The target was a DUF3887 domain-containing protein from Cytophagales.

Target sequence: MKTILFSGILWLLAATCFGQSSDMELTNKLKEKIALACKLTDKDQIQRMQELHQTLFKKIDKTLEGPASYELVFQKPDSTLSKDLFEFIQFERLCCPWLRFQLTFSPGDGPVLLRMGDSVETKEMVYLVMELDKLPNKH

Starting nanobody binder: QVQLQESGGGLVQAGGSLRLSCKASGISLILSAMTWYRQAPGKERELVALIITSEFNNTVDSVKGRFTISRDNVQNTVYLEMNNLKPEDTAVYYCNAIVIRDRPEYWGQGTQVTVSS

Predicted structure:
């Protein structure tokens, strides 16, 4: 009879759930809070915004942290970057109409820079919403 | 040492108003996602309102139009203005902070709100 194993397993599951939920649950809680605070509610527009975010996220070469903003550097812009950036900004302004964006095109084939934020609090919101903690070699 | 201290709870008649405060020490509210939760007797803890910036905030539908969340960055304090209170708003209200950069989570001890009919 394996009855005793069930009580021990329940204790171990509770312990592993606690440790696992400390990282994953907090990330999910923040995603839920972002979704509640975002002004954009149209499902098709949200889906397109998420697709653009994923596409652009892969193209970020580095992030420059300022005192009031983050600046995303696209070192070698491809032929679709400008179109994707304009569309991304359009959707982000529906979600976050108070957020300041600045787009800079360097001469020729030089870098494209996207600056977001204009205060300490909007900078921290940009960090959260853009998932900048997930960029490799950021630290 | 990080602390969240709620205050402003109490007993109020239905239709009345209360303002809850959550004063933070050891962390900056500008760097945090701040949330009010409540827990009524025998019920699960539920989210009521959240604030990430002065412009990036919301309340849940059940309190929409009655509750307002705000913050004072100088006082490092979050507020929950509760108007037109109903008996179903009776709960312990908890302040919550998640620091955006490092994701530690902090809870206050709670403040009791009791709405009599």

All structures and binding effects described here were predicted by computation, not measured.

## Trial 1: E55W/R101W

The binder's Glu55 lay against target Trp98 and made a backbone hydrogen bond to it. Binder Arg101 formed salt bridges with the target's Glu65 and Glu124, hydrogen-bonded to Tyr70 and touched Tyr127, close to the like charge of Lys123.

Predicted affinity was lower, so the starting sequence remained the working design. Trp55 still touched target Trp98 but lacked the hydrogen bond, while Trp101 hydrogen-bonded to target Glu124 and rested on Tyr127. The rings probably did not repay the lost polar contacts.

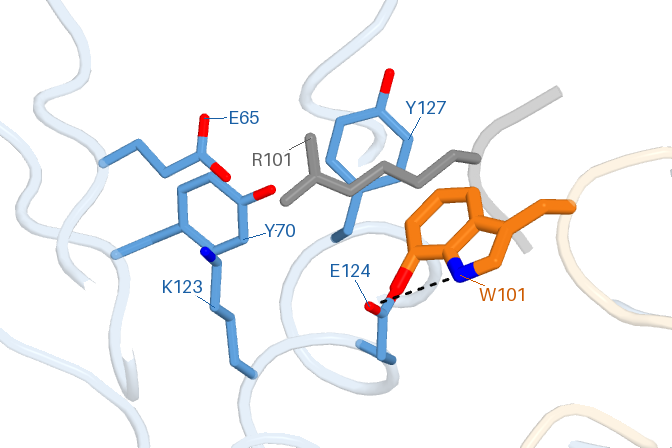
R101W beside target Glu65, Tyr70, Glu124 and Tyr127, with the old side chain gray, the new one orange and target residues blue. Only one of the repeated predictions is pictured each time, with dashes for its possible hydrogen bonds; only those that persist from model to model count as bonds in the text.

## Trial 2: E55G/E105Q

These swaps replaced binder Glu55, next to target Trp98, and binder Glu105, which touched target Leu26 and paired with Lys29.

Predicted affinity fell far below that of the working design. The variant could not be placed reliably, leaving no contacts to interpret. Glycine may have loosened CDR2, and neutral glutamine cannot form a salt bridge.

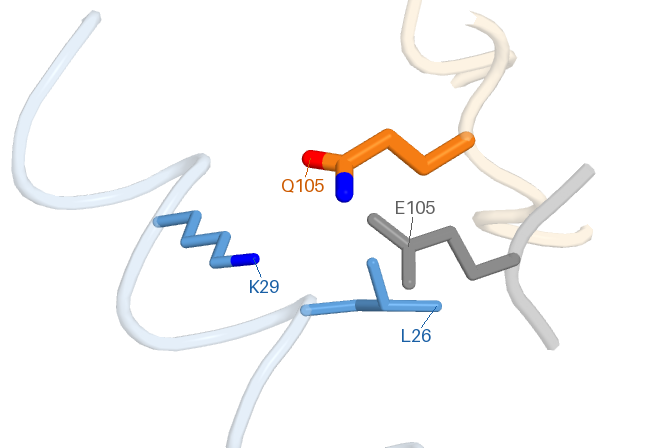
E105Q with target Leu26 and Lys29.

## Trial 3: T53R/S54V

In the binder's CDR2, Thr53 rested on target Glu121 and Met125, and Ser54 made a backbone hydrogen bond to that same glutamate.

This pair gave higher predicted affinity and entered the working design. Arg53 lay against target Trp98 and formed a salt bridge with Glu121, whereas Val54 found no lasting partner. Binder Tyr37 and Asn57 gained hydrogen bonds to target Lys33 and Lys39, respectively. Arginine's reach and charge plausibly suited this aromatic and acidic patch, though neither swap was tested alone.

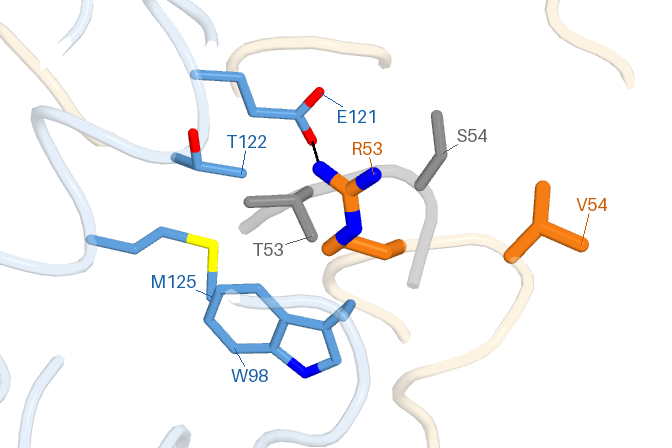
T53R/S54V with target Trp98, Glu121, Thr122 and Met125.

## Trial 4: I30S/L31R

In the binder's CDR1, Ile30 touched target Glu121, while Leu31 had no persistent contact.

Predicted affinity was higher, and both swaps were kept. Arg31 now lay against target Glu121 and Ser30 made no stable contact, while binder Arg53 and Arg71 lost their salt bridges to that glutamate. Polar residues may suit this acidic neighborhood better than hydrophobic ones, but the contacts alone do not explain the gain.

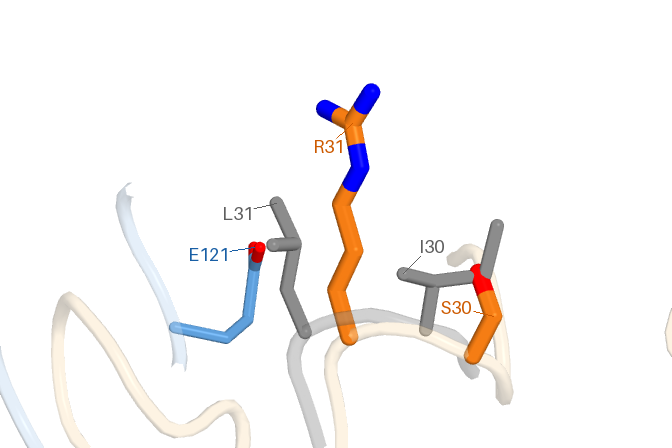
I30S/L31R with target Glu121.

## Trial 5: S28D/F56Y

Binder Ser28 had no regular partner. Binder Phe56, in CDR2, sat among the target's Ile34, Ala37, Cys38, Trp98 and Met125.

With higher predicted affinity, this variant became the working design. Tyr56 kept the ring's neighbors, added target Pro97, and hydrogen-bonded to the backbone of target Ile34 and Cys38. Asp28 stayed unengaged. The likeliest reason is that tyrosine satisfied backbone groups within a largely hydrophobic pocket, although a contribution from Asp28 cannot be excluded.

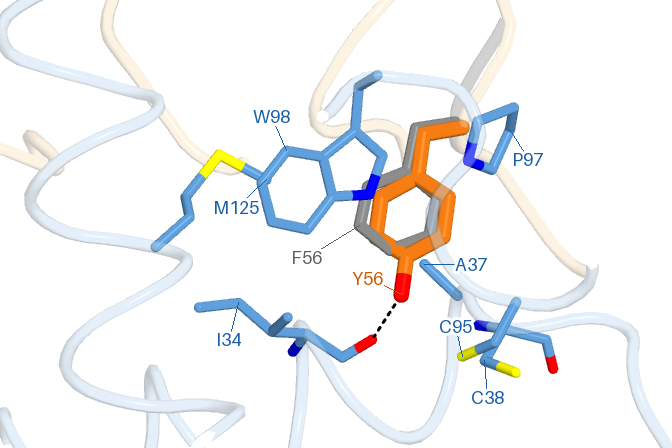
F56Y among target Ile34, Ala37, Cys38, Pro97, Trp98 and Met125.

## Trial 6: R53N/N58S

Binder Arg53 leaned on target Trp98, and binder Asn58 touched target Ala37 while hydrogen-bonding to the backbone of Leu36.

The result was much lower predicted affinity, and the swaps were dropped. Ser58 preserved the asparagine's contacts, but Asn53 touched target Glu121 instead of Trp98. That glutamate also exchanged its salt bridge with binder Arg31, present in the working design, for one with Arg71. This rearrangement seems the likelier cause.

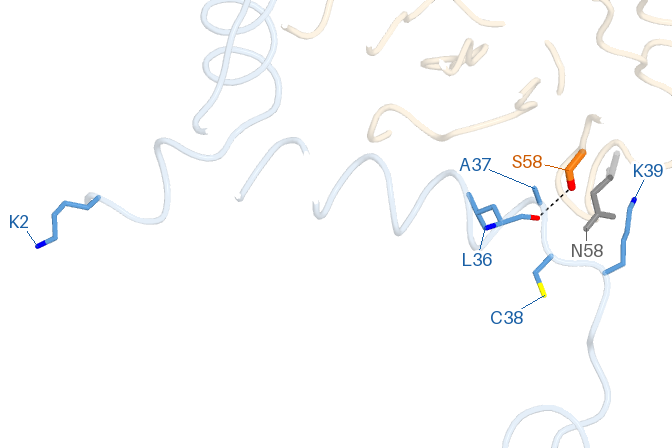
N58S with target Leu36, Ala37, Cys38 and Lys39.

## Trial 7: I52F/I98E

The binder's Ile52 contacted target Ile34 and Met125. Its Ile98, in CDR3, lay along target Lys29, Leu30 and Lys33.

Predicted affinity was far lower, leaving the working design unchanged. No dependable binding arrangement emerged. Phenylalanine may have been too bulky, and glutamate may have sacrificed nonpolar packing that the nearby lysines' charge could not make up for.

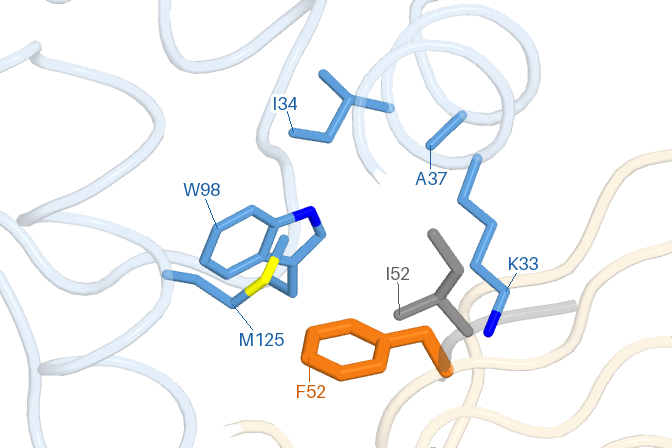
I52F with target Lys33, Ile34, Ala37, Trp98 and Met125.

## Trial 8: R31N/N96W

Binder Arg31 formed a salt bridge with target Glu121, and binder Asn96 hydrogen-bonded to target Lys33.

The pair was set aside with sharply lower predicted affinity. The binder shifted, bringing Asn31 against target Val120 and Trp96 against target Lys29. Binder Thr35 and Tyr37 also lost their hydrogen bonds to target Lys33. The large ring probably disrupted this polar cluster, with the missing salt bridge a possible further cost.

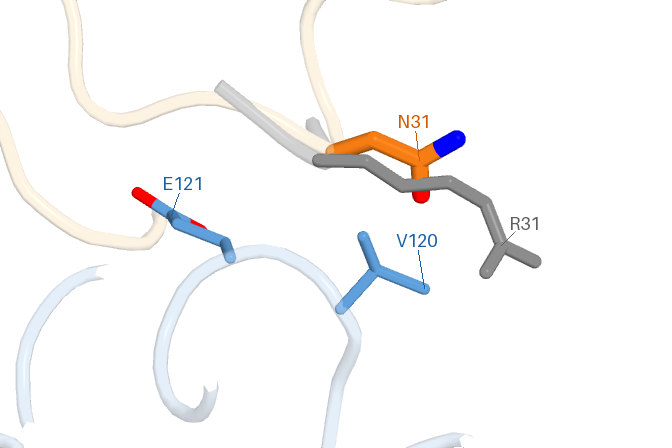
R31N with target Val120 and Glu121, the old binder overlaid on the new pose.

## Trial 9: Y56F/N57P

Binder Tyr56 hydrogen-bonded to target Ile34 and Cys38 in its pocket, and neighboring Asn57 made a backbone hydrogen bond to target Lys39.

Predicted affinity dropped steeply, and neither swap was kept. Phe56 retained only target Pro97 and Trp98, Pro57 made no lasting contact, and binder Asn58 lost its bond to target Leu36. Phenylalanine had filled this pocket earlier, so proline, which lacks a backbone NH, may have distorted the loop and compounded the loss of the hydroxyl.

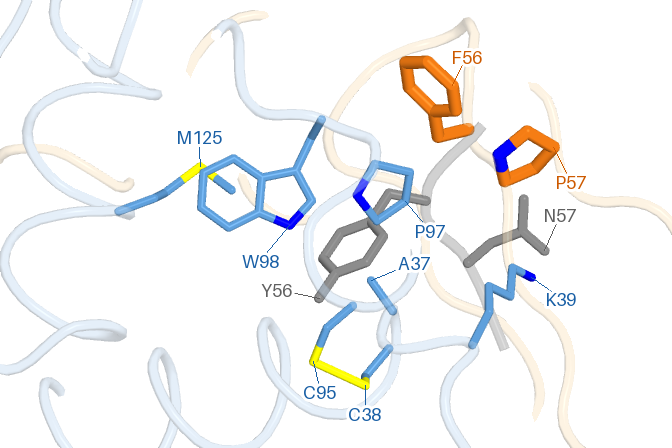
Y56F/N57P with target Ala37, Cys38, Lys39, Pro97 and Trp98.

## Trial 10: R31K/N58Q

Binder Arg31 paired with target Glu121, while binder Asn58 engaged target Ala37 and the backbone of Leu36.

Much lower predicted affinity ruled out this variant. Lys31 touched target Glu121 without a salt bridge. Gln58 added a hydrogen bond to the backbone of target Ala37 and reached Lys39, but binder Ile52 and Tyr56 both lost target Ile34. The longer amide may have nudged CDR2 from its seat, so that even conservative swaps cost more than their new contacts supplied.

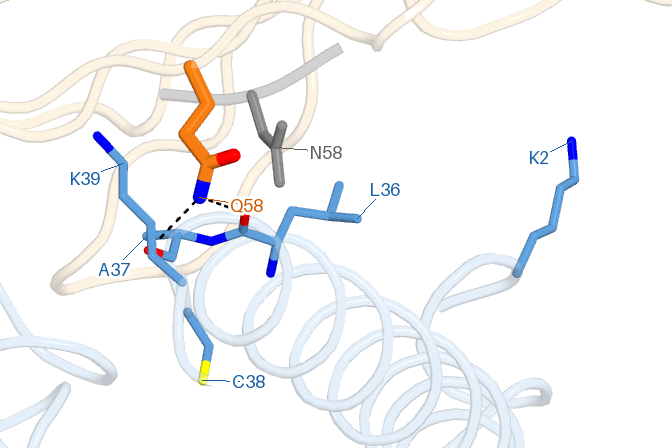
N58Q with target Leu36, Ala37, Cys38 and Lys39.

## Trial 11: Y56L/N57G

The swaps replaced binder Tyr56, seated between target Ile34 and Trp98, and binder Asn57, bonded through the backbone to target Lys39.

Predicted affinity was lower, and the working design stood. Gly57 kept the bond to target Lys39 and Leu56 made a backbone bond there too, but the pocket contacts vanished. Leucine apparently could not stand in for the aromatic ring.

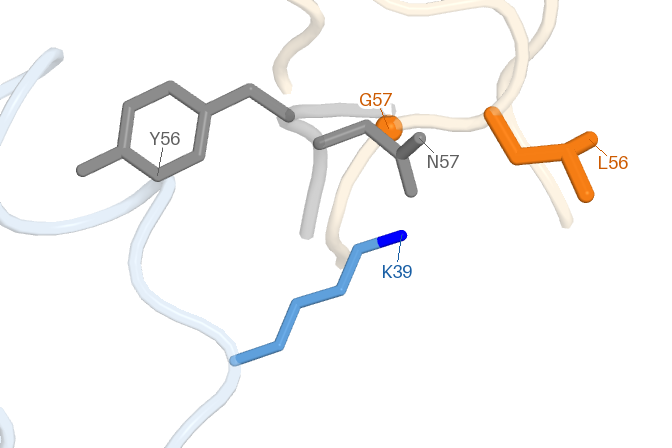
Y56L/N57G with target Lys39, the old binder overlaid on the new pose.

## Trial 12: I100L/D102F

In the binder's CDR3, Ile100 touched target Leu30, Glu121, Glu124 and Met125, whereas Asp102 had no consistent partner.

This variant had far lower predicted affinity and was discarded. Its placement was too uncertain to reveal a cause. Leucine's different branching may have fitted poorly, or phenylalanine may have altered the loop's shape.

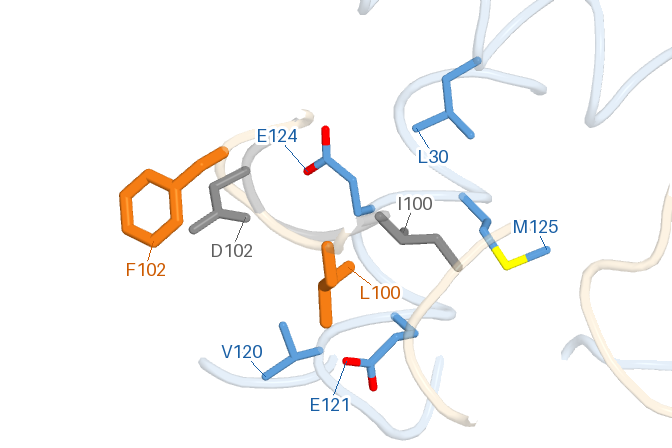
I100L/D102F overlaid on the earlier pose, with target Leu30, Glu121, Glu124 and Met125.

## Trial 13: L50T/Y56W

Binder Leu50 lay across target Lys33, Leu36 and Ala37, and binder Tyr56 occupied the adjoining pocket.

Predicted affinity came out lower, so both residues stayed as they were. Trp56 filled the pocket but hydrogen-bonded to the backbone of target Ala37 and Cys95 instead of Ile34 and Cys38. Thr50 no longer reached target Ala37, and binder Tyr37 and Ile98 lost target Lys33. Looser contact along that helix, from either swap, could explain the decline.

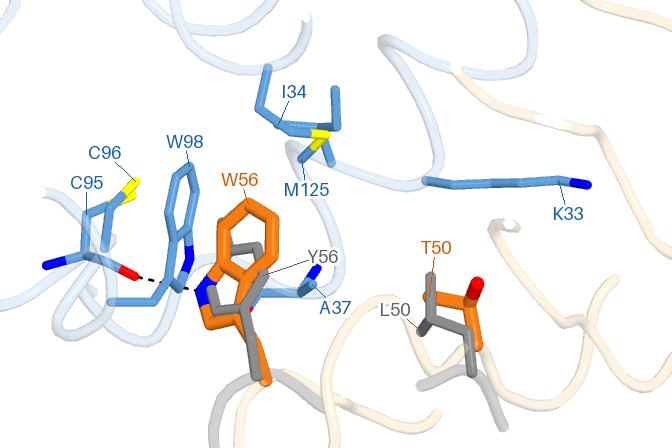
L50T/Y56W with target Lys33, Ile34, Ala37, Cys95 and Trp98.

## Trial 14: L50Y/E105T

Binder Leu50 covered target Lys33, Leu36 and Ala37. Farther along the same helix, binder Glu105 touched target Leu26 and formed a salt bridge with Lys29.

Predicted affinity was much lower, and the pair was not retained. No trustworthy complex was obtained. Tyrosine may have crowded the helix, and threonine offered no charge to match the lysine.

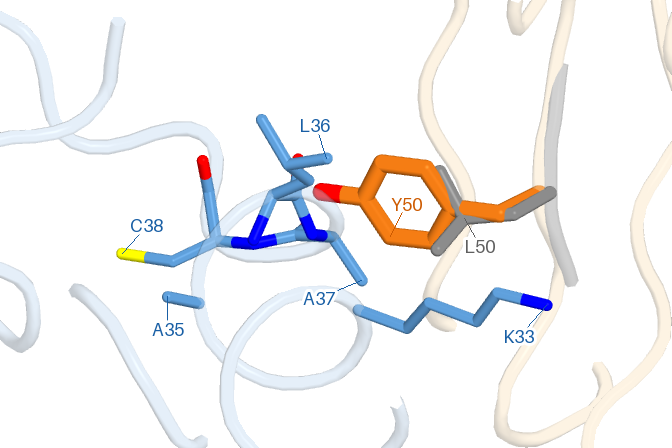
L50Y overlaid on the earlier pose, with target Lys33, Leu36 and Ala37.

## Trial 15: R53P/R103V

Binder Arg53 rested on target Trp98. Binder Arg103 stretched over target Leu26 and Leu30, hydrogen-bonded to Thr27 and formed a salt bridge with Glu124.

The swaps left predicted affinity far lower and were rejected. The binder moved, with Pro53 on target Met125 and Val103 only grazing target Asp23 and Leu26. Binder Arg31 also lost target Glu121. Valine probably lacked the length and charge to span the helices, and proline may have strained CDR2.

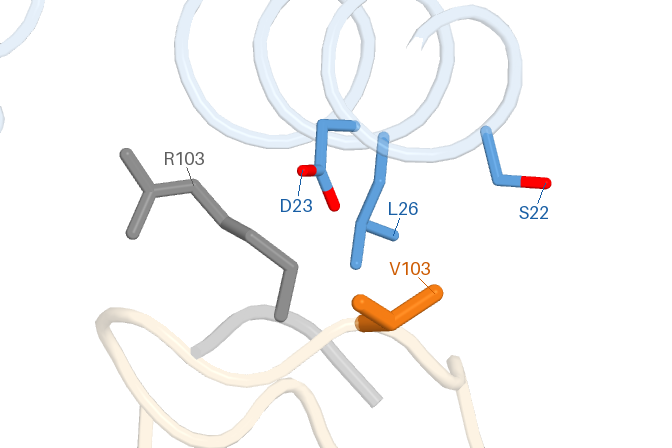
R103V with target Ser22, Asp23 and Leu26, the old binder overlaid on the new pose.

## The final design

The best design came from trial 5 and carried S28D/I30S/L31R/T53R/S54V/F56Y. Its predicted affinity was far higher than that of the starting nanobody, and its interface was modelled with confidence.

Final sequence: QVQLQESGGGLVQAGGSLRLSCKASGIDLSRSAMTWYRQAPGKERELVALIIRVEYNNTVDSVKGRFTISRDNVQNTVYLEMNNLKPEDTAVYYCNAIVIRDRPEYWGQGTQVTVSS

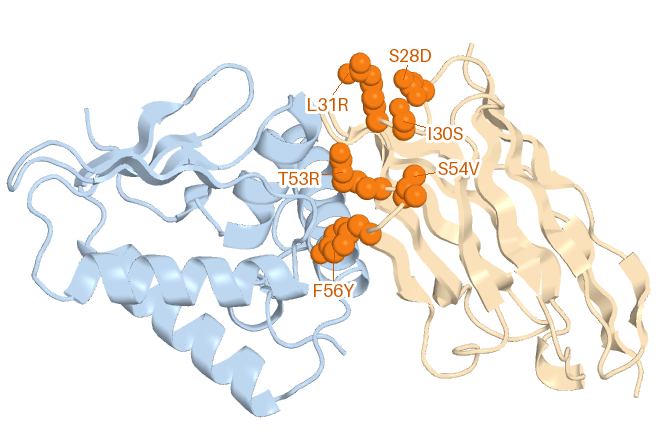
The final complex, with the target pale blue, the binder pale orange and side chains changed from the start as orange spheres.

Because swaps came in pairs, preferences at single positions are inferences. The predictions favored tyrosine at binder position 56, combining aromatic packing with hydrogen bonds to the target's backbone. They also favored binder arginines at 31 for target Glu121, at 53 for Trp98, and at 103 for Thr27 and Glu124.

Around these, the favored binder kept aliphatic side chains at 50, 52, 98 and 100 against the target's helices. Its Thr35, Tyr37 and Asn96 held target Lys33, its Asn57 and Asn58 hydrogen-bonded to target Lys39 and Leu36, and its Glu105 paired with target Lys29. The predictions argued against bulky rings at binder positions 50, 52 and 96, proline at 53 or 57, and removing the charge at 31, 103 or 105.